Designing a minibinder against a UspA domain-containing protein

The target is a UspA domain-containing protein from the TACK group.

Target sequence: MEVSIRSILIPIGLKTSLSPLEFLDYLIPDKSGVEVTLMTVITLPSVTSLEQNEIEELDIVKESNKKLDESAEILSRMGFKVRKKILYSRDVAEAIIEESIQNPYDLIILIKRRKVPKFIGRSISKSVLPRIFKPILVLTME

Starting binder sequence: DNKKKTYVLLLFRGKSLLLIIDEDKNVLQIVRDGDKISIKKFKLEKKKTIFDYMLEFIKEASQ

Predicted structure:
């Protein structure tokens, strides 16, 4: 049985450090046929309903788009084929889980600021790890 | 603490692979499969990349 990684999901938030993306260049040297989907999950204010054009003018949406564009530029310069995706949800973990089920990703990369969980048992979230049945790479750097 | 280390944690099917890699390419590999823990120390060779170790882990965990 041959294992290949061709479709990668990377959730990117406003506070996600982008420096670990440079390590991805080292980690996956052959980028031919590899597509990275950068996904941002935005939690909208719990005020009145908004029209789509009003949502796109929110500062958090504009800032998230800028972060996503920066991330995409970094990966594109390394040679990755990059897709950008924005989802709106109040539960970021659920959004990641649902995305992983509904799309044919081979690998999910989670970027964290902490160097190592307190041993392997300290996870990103108890609600995420047991519910994703695709390989999860946790990438942390200072 | 005067060393920079890279941490690679790969999780699949209830198993985990942790690679702790220093600037000299010394690797501490920890594999967990339930209550079984395997620890190995080695130096990263030029012809076998971290990606290769990740693919091997995924393949073994798929079986």
């Amino acid at each position: 049985m041959e294992v290949s990684i061709r479709s990668i999901l990377i959730p990117i938030g406003l506070k996600t450090s982008l420096s670990p993306l440079e390590f991805l260049d080292y980690l996956i040297p052959d980028k031919s046929g590899v597509e990275v989907t950068l996904m941002t999950v935005i939690t909208l204010p719990s005020v009145t309903s908004l029209e789509q054009n009003e949502i796109e003018e929110l500062d958090i949406v504009k800032e998230s788009n800028k972060k996503l564009d920066e991330s995409a530029e970094i990966l594109s310069r390394m040679g990755f084929k990059v897709r950008k995706k924005i989802l709106y949800s109040r539960d970021v973990a659920e959004a990641i889980i649902e995305e992983s089920i509904q799309n044919p990703y081979d690998l999910i990369i989670l970027i964290k600021r902490r160097k190592v969980p307190k041993f392997i048992g300290r996870s990103i979230s108890k609600s995420v790890l047991p519910r994703i049945f695709k390989p999860i790479l946790v990438l942390t750097m200072e | 603490d005067n060393k920079k280390k890279t941490y690679v944690l790969l999780l699949f099917r209830g198993k985990s692979l942790l690679l702790i890699i220093d600037e000299d390419k010394n690797v501490l590999q920890i594999v967990r499969d339930g209550d079984k823990i395997s620890i190995k120390k080695f130096k990263l060779e030029k012809k076998k990349t971290i990606f290769d170790y990740m693919l091997e882990f995924i393949k073994e965990a798929s079986q």

All structures and binding outcomes here are computed predictions, and none has been measured.

Mutant 1. The template, meaning the best design so far, begins as the starting binder. We change its valine 8 to arginine and isoleucine 58 to leucine. Val8, in the first strand, rests on target Phe23, while Ile58, in the helix, touches target Val3 and Pro135. After these substitutions, the binder is predicted to bind far more loosely. No reliable complex emerges. A long, charged arginine probably suits this nonpolar site poorly, though Leu58 may share the blame.

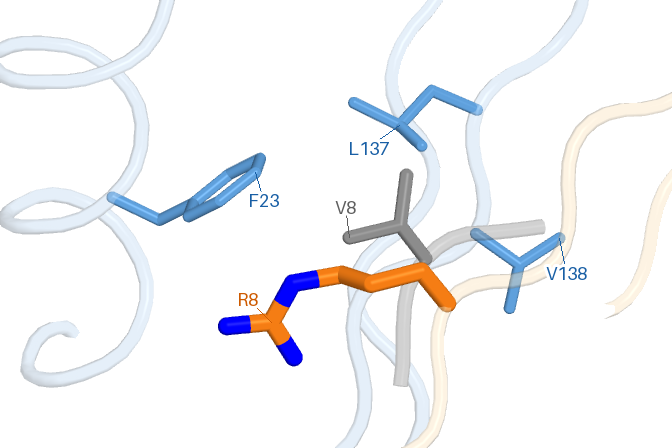
Valine 8 to arginine near target Phe23, Leu137 and Val138, with the old side chain gray, the new one orange and target residues blue. Throughout, dashed lines are the polar contacts of just the one model drawn; a bond that most other predictions lack is treated as absent in the text.

Mutant 2. We change leucine 55, a helix residue lying against target Ile5, to phenylalanine. This is expected to make a much looser binder than the template. Phe55 contacts target Val3 instead of Ile5. Both side chains are hydrophobic, so the trouble is probably the size or rigid shape of the ring.

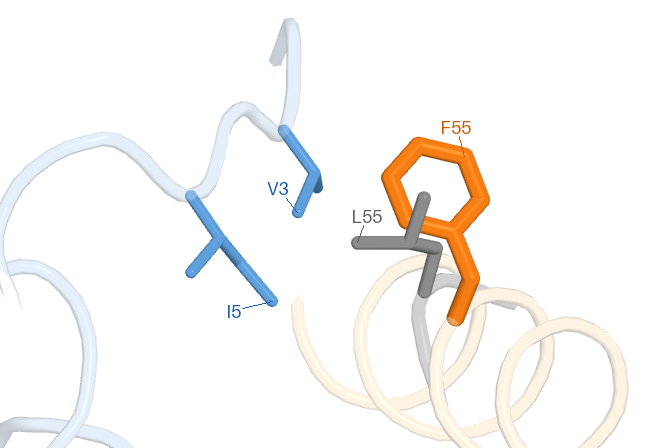
Leucine 55 to phenylalanine, with target Val3 and Ile5.

Mutant 3. Isoleucine 50 and isoleucine 58 both become valine. Ile50 meets Phe23, Tyr26 and Leu27 on a target helix, and Ile58 meets target Val3 and Pro135. The prediction is looser binding than the template's. Val58 keeps its partners and binder Val8 picks up target Leu137, but Val50 no longer reaches Phe23. Trimming a methyl group from each site may leave the interface less well filled.

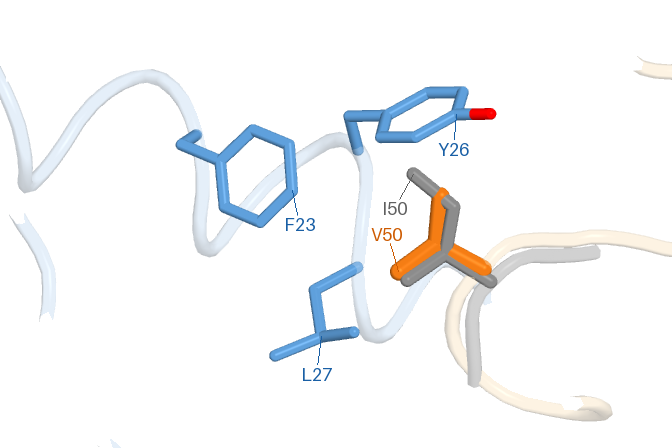
Isoleucine 50 to valine, with target Phe23, Tyr26 and Leu27.

Mutant 4. We change tyrosine 7 to phenylalanine and leucine 18 to lysine. Tyr7 only grazes target Val138, Leu139 and Thr140, while Leu18, in the second strand, touches target Ile120. With this pair, the binder ranks far below the template in predicted binding. It settles into no dependable position on the target. Either losing the hydroxyl or putting a charge beside Ile120 could be responsible.

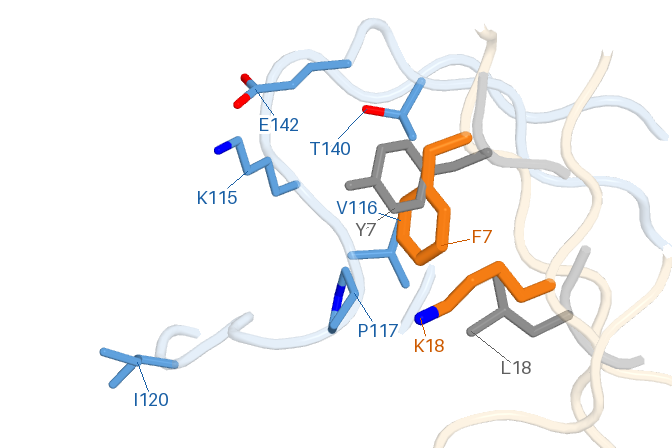
Tyrosine 7 to phenylalanine and leucine 18 to lysine, with target Lys115, Val116, Pro117, Ile120, Thr140 and Glu142.

Mutant 5. We change leucine 11 to isoleucine, phenylalanine 12 to tryptophan and methionine 54 to glutamate. On the target, Leu11 touches Leu129 and shares a backbone hydrogen bond with Ile136, Phe12 lies on Lys134 and Pro135, and Met54 meets Leu27 and Leu137. After these substitutions, computed binding is much weaker. The complex cannot be modelled with confidence. Burying glutamate between leucines would be costly, making it a natural suspect, although the effects cannot be separated.

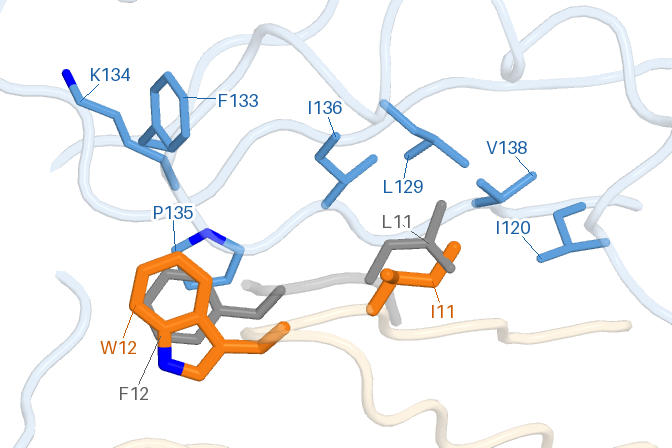
Leucine 11 to isoleucine and phenylalanine 12 to tryptophan, with nearby target residues including Leu129, Lys134, Pro135 and Ile136.

Mutant 6. We change aspartate 1 to asparagine, leucine 11 to phenylalanine and phenylalanine 12 to glutamine. Asp1 has no lasting target contact, Leu11 engages target Leu129 and Ile136, and Phe12 covers target Lys134 and Pro135. The combination is predicted to make a far looser binder. Asn1 stays free, Phe11 keeps its contacts and adds packing on Ile136, and binder Lys59 reaches target Met1. Gln12, however, loses Lys134. Giving up the ring at 12, or crowding position 11, may outweigh the added contacts.

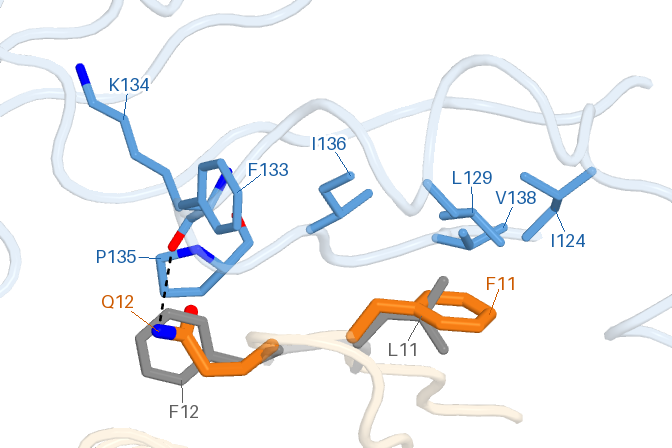
Leucine 11 to phenylalanine and phenylalanine 12 to glutamine, with nearby target residues including Leu129, Lys134, Pro135 and Ile136.

Mutant 7. We change leucine 9 to lysine, phenylalanine 12 to tyrosine and leucine 55 to phenylalanine. Leu9 meets target Val138 through both packing and a backbone hydrogen bond. Phe12 touches target Lys134 and Pro135, and Leu55 touches target Ile5. Predicted binding is much looser than the template's. Lys9 keeps only the hydrogen bond, Tyr12 adds target Phe133, and Phe55 shifts to target Val3 and Ser4. Binder Val8 gains target Leu137, and binder Lys25 and Leu44 gain target Tyr26. Phe55 was damaging alone and could account for the decline, so we learn little about the other substitutions.

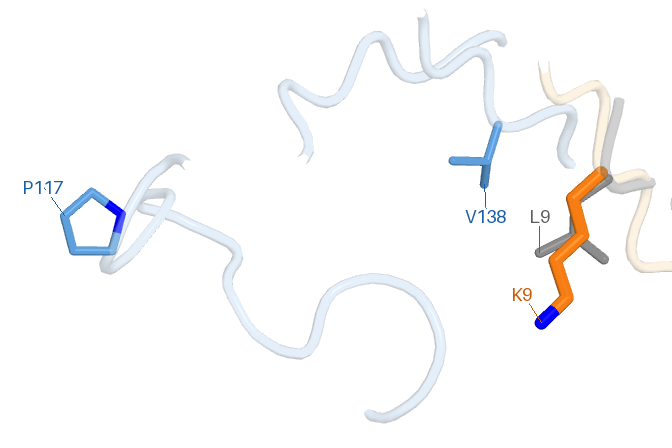
Leucine 9 to lysine, with target Pro117 and Val138.

Mutant 8. We change isoleucine 30 to lysine and phenylalanine 51 to valine. Ile30, in the third strand, makes no steady target contact, while Phe51 sits against target Ile5 and Ile28. With these substitutions, the binder is expected to rank alongside the template, which we keep. Lys30 stays clear of the target, and Val51 merely brushes target Ile5 and Leu27. The ring at 51 seems dispensable here, unless Lys30 somehow offsets its loss.

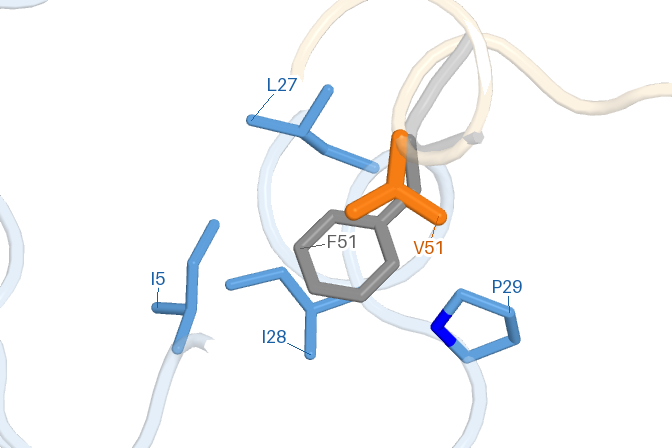
Phenylalanine 51 to valine, with target Ile5, Leu27, Ile28 and Pro29.

Mutant 9. We change leucine 11 to valine, phenylalanine 12 to leucine and lysine 59 to isoleucine. Their target partners are Leu129 and Ile136 for Leu11, Lys134 and Pro135 for Phe12, and Val3 for Lys59. After these substitutions, the binder is predicted to bind more loosely. Those contacts all survive, while target Leu137 gains binder Val8 and loses binder Met54. The contacts give no clear explanation, though smaller side chains at 11 and 12 may fit less snugly.

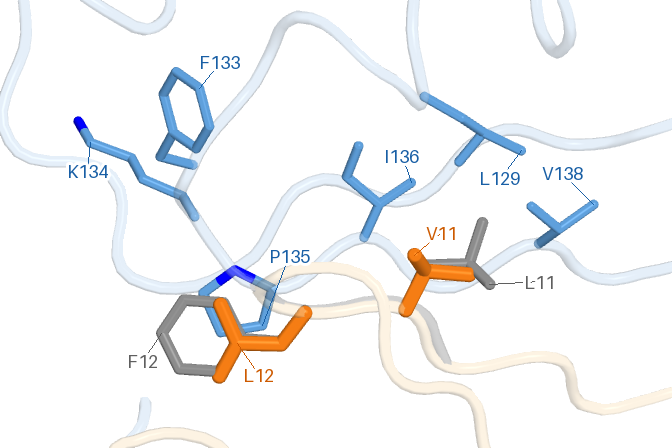
Leucine 11 to valine and phenylalanine 12 to leucine, with nearby target residues including Leu129, Lys134, Pro135 and Ile136.

Mutant 10. We change leucine 10 to glutamate, phenylalanine 12 to isoleucine and lysine 59 to glutamate. Leu10 rests on target Leu137, Phe12 on target Lys134 and Pro135, and Lys59 on target Val3. Together the substitutions make modelled binding much looser than the template's. No trustworthy docked structure emerges. As in mutant 5, a carboxylate replaces a hydrophobic partner of Leu137, a plausible but unproven cause.

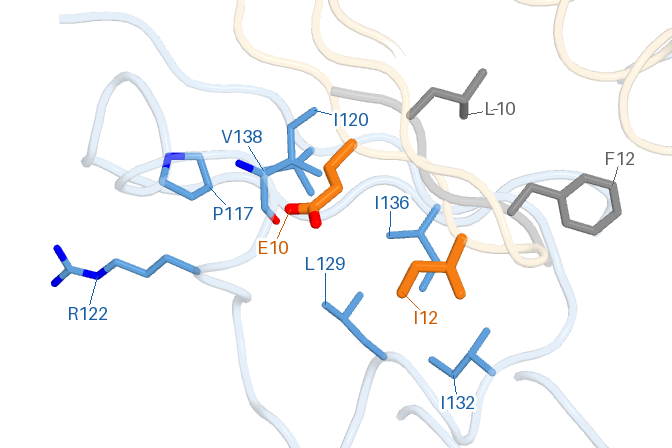
Phenylalanine 12 to isoleucine and leucine 10 to glutamate, laid onto the template's pose, with target residues including Ile120, Leu129, Ile136 and Val138.

Mutant 11. We change valine 8, which touches target Phe23, to tyrosine, and leucine 18, which touches target Ile120, to serine. The expected result is far weaker binding. Again the binder cannot be placed reliably. Tyrosine may be too bulky for position 8, as arginine may have been, or position 18 may need its hydrophobic side chain. Neither position has been varied alone.

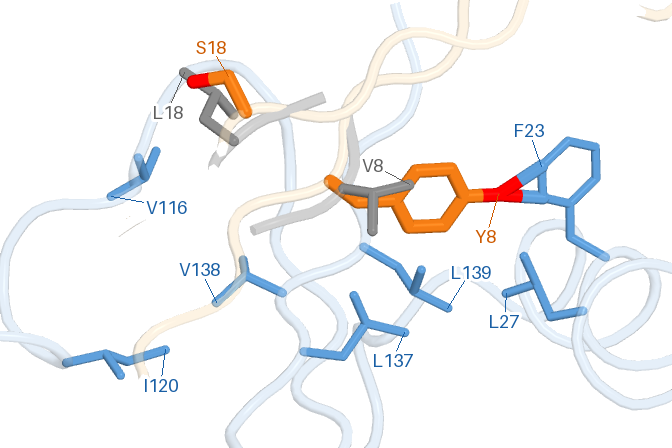
Valine 8 to tyrosine and leucine 18 to serine, with nearby target residues including Phe23, Leu27, Ile120 and Leu137.

Mutant 12. We change leucine 11 to isoleucine and leucine 55 to alanine. Leu11 engages target Leu129 and the backbone of Ile136, while Leu55 touches target Ile5. With this pair, the binder ranks above the template in predicted binding, and it becomes the new template. Ile11 keeps both interactions, and Ala55 meets target Val3. Binder Val8 gains target Leu137, while binder Met54 loses target Leu27 and binder Lys59 loses Val3. Beta-branched isoleucine favors strands, and small, helix-friendly alanine may let the helix settle more comfortably, so either could help. The result also suggests that Ile11 was not the main problem in mutant 5.

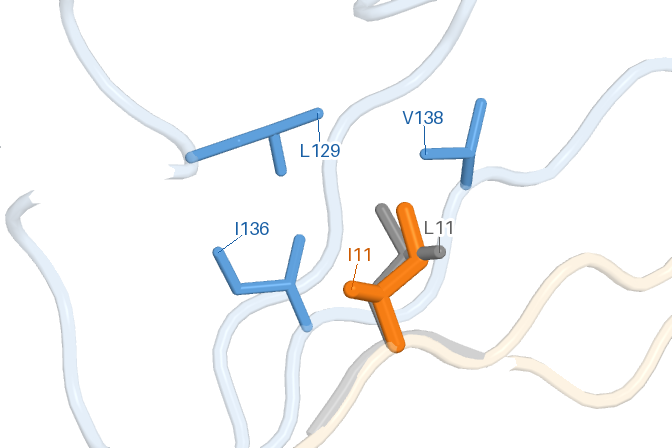
Leucine 11 to isoleucine, with target Leu129, Ile136 and Val138.

Mutant 13. We change tyrosine 7 to serine and lysine 25 to valine. In the new template, Tyr7 shares a backbone hydrogen bond with target Thr140 and both packs against and hydrogen-bonds to target Glu142. Lys25 just grazes target Tyr26. After these substitutions, the binder is expected to bind more loosely. Ser7 retains only the backbone bond, and Val25 has no lasting contact. Serine is probably too short to reach Glu142, though the change at 25 may contribute.

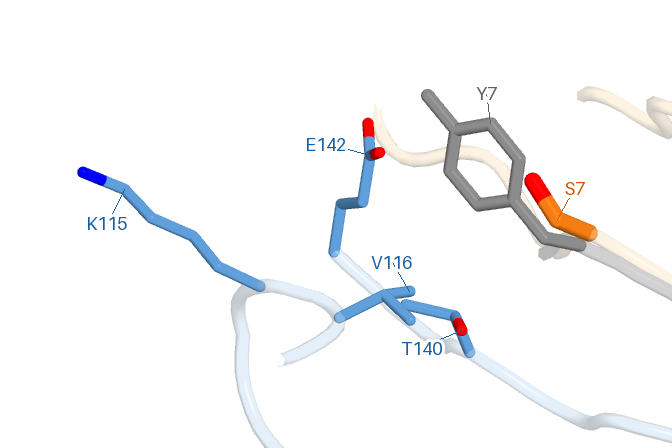
Tyrosine 7 to serine, with target Lys115, Val116, Thr140 and Glu142.

Mutant 14. We change leucine 9 to asparagine. Leu9 lies on target Val138, and their backbones are hydrogen-bonded. The substitution is predicted to make a tighter binder, which we adopt as the template. Asn9 keeps the bond but gives up the packing, while binder Tyr7 now packs against target Thr140. The gain belongs to this one substitution, but the contacts explain it only partly. Perhaps the neighboring strands settle together better.

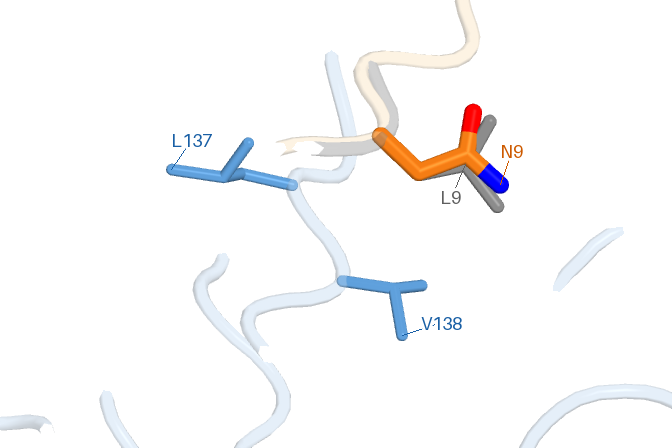
Leucine 9 to asparagine, with target Leu137 and Val138.

Mutant 15. We change phenylalanine 12 to tyrosine, lysine 47 to methionine and lysine 48 to asparagine. Phe12 covers target Lys134 and Pro135, while neither lysine, both in the helix, touches the target steadily. The prediction is tighter binding, so all three substitutions enter the template. Tyr12 keeps the same partners, Met47 reaches target Phe23 and Tyr26, and Asn48 meets target Pro29, although binder Ile50 loses target Leu27. Flexible, nonpolar methionine suits aromatic neighbors, and the enlarged interface is a plausible cause, but no substitution can be credited alone.

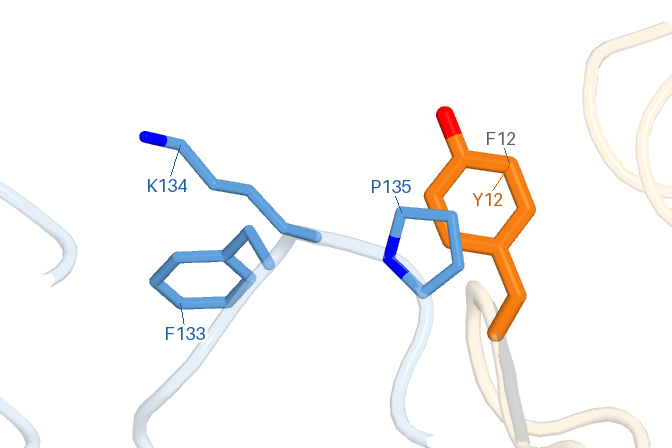
Phenylalanine 12 to tyrosine, with target Phe133, Lys134 and Pro135.

Mutant 16. We change lysine 4, a loop residue that only skims target Glu142, to alanine. With this substitution, the binder is expected to rank level with the template, which stays. Ala4 is similarly marginal. Despite their opposite charges, the lysine and Glu142 apparently form no important interaction.

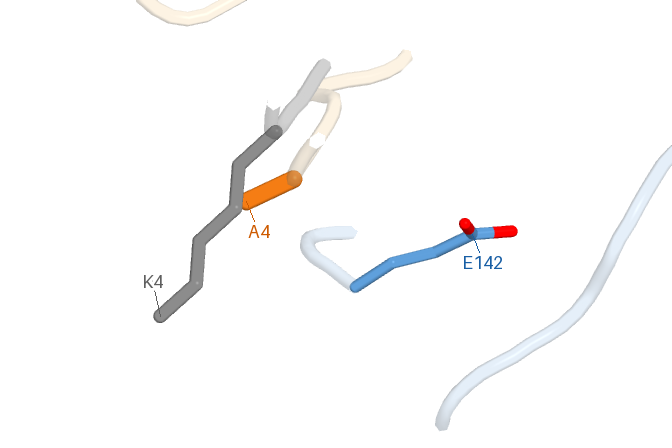
Lysine 4 to alanine, with target Glu142.

Mutant 17. We change tyrosine 12 to histidine and alanine 55 to valine. Tyr12 lies on target Lys134 and Pro135, and Ala55 on target Val3. After these substitutions, the binder is predicted to bind about as before, so neither is kept. Both new residues hold the same partners, while binder Tyr7 gains target Lys115 and binder Leu18 picks up target Ile120. Histidine still offers a flat ring and valine is still compact, which may explain the tolerance.

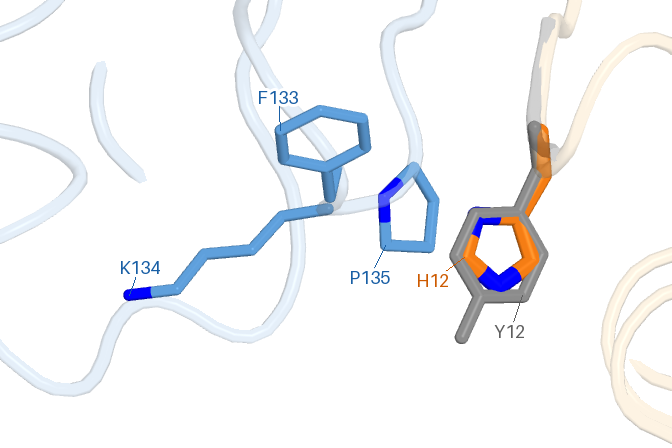
Tyrosine 12 to histidine, with target Phe133, Lys134 and Pro135.

Mutant 18. We change lysine 3, a loop residue in glancing contact with target Glu142, to glutamate. This leaves computed binding neither tighter nor looser, and the template stands. Glu3 has no steady target contact. Even a charge reversal seems to matter little here, probably because the side chain faces solvent.

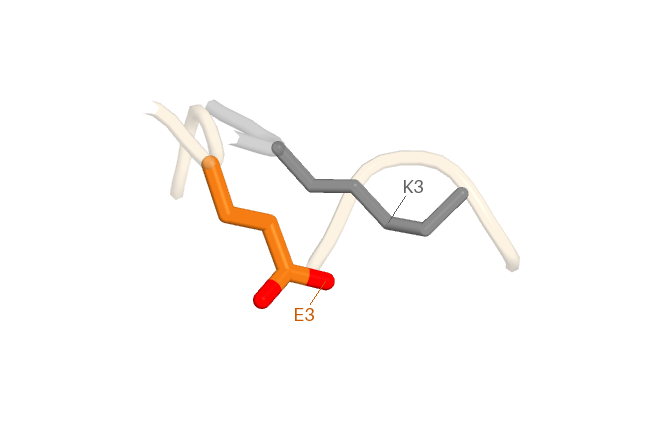
Lysine 3 to glutamate, with no target residue close enough to be drawn.

The best design is mutant 15, which is predicted to bind far more tightly than the starting binder and has a confidently modelled interface. It carries Asn9, Ile11, Tyr12, Met47, Asn48 and Ala55.

Final binder sequence: DNKKKTYVNLIYRGKSLLLIIDEDKNVLQIVRDGDKISIKKFKLEKMNTIFDYMAEFIKEASQ

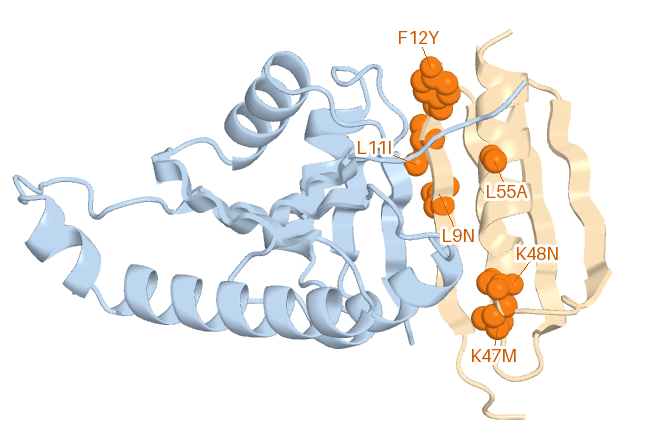
The final complex, with the target pale blue, the binder pale orange and side chains that differ from the start as orange spheres.

For this target, the predictions favor a strand that pairs with the target's own, backed by a largely hydrophobic helix face. Binder residues 5, 7, 9 and 11 make backbone hydrogen bonds to target Glu142, Thr140, Val138 and Ile136, respectively. Along that strand, the favored side chains are tyrosine at 7 to reach Glu142, a compact valine at 8 against target Phe23, Leu27 and Leu137, and leucine at 10 against Leu137. Asparagine is preferred to leucine at 9. Isoleucine suits position 11 beside target Leu129, and a ring such as phenylalanine, tyrosine or histidine suits position 12 over target Lys134 and Pro135.

On the binder's helix, the predictions favor methionine at 47 and isoleucine at 50 near target Phe23, asparagine at 48 by target Pro29, and methionine at 54 against target Leu27. Position 55 does well with a small residue beside target Val3, and isoleucine at 58 spans Val3 and Pro135. Positions 3 and 4 appear tolerant, and probably 30 and 51 too.

The clearest thing to avoid is phenylalanine at 55. Predicted binding also falls with bulky residues at 8, glutamate at 10 or 54, polar residues at 18, serine at 7, and valine at both 50 and 58, although these warnings all come from combined substitutions and are less certain.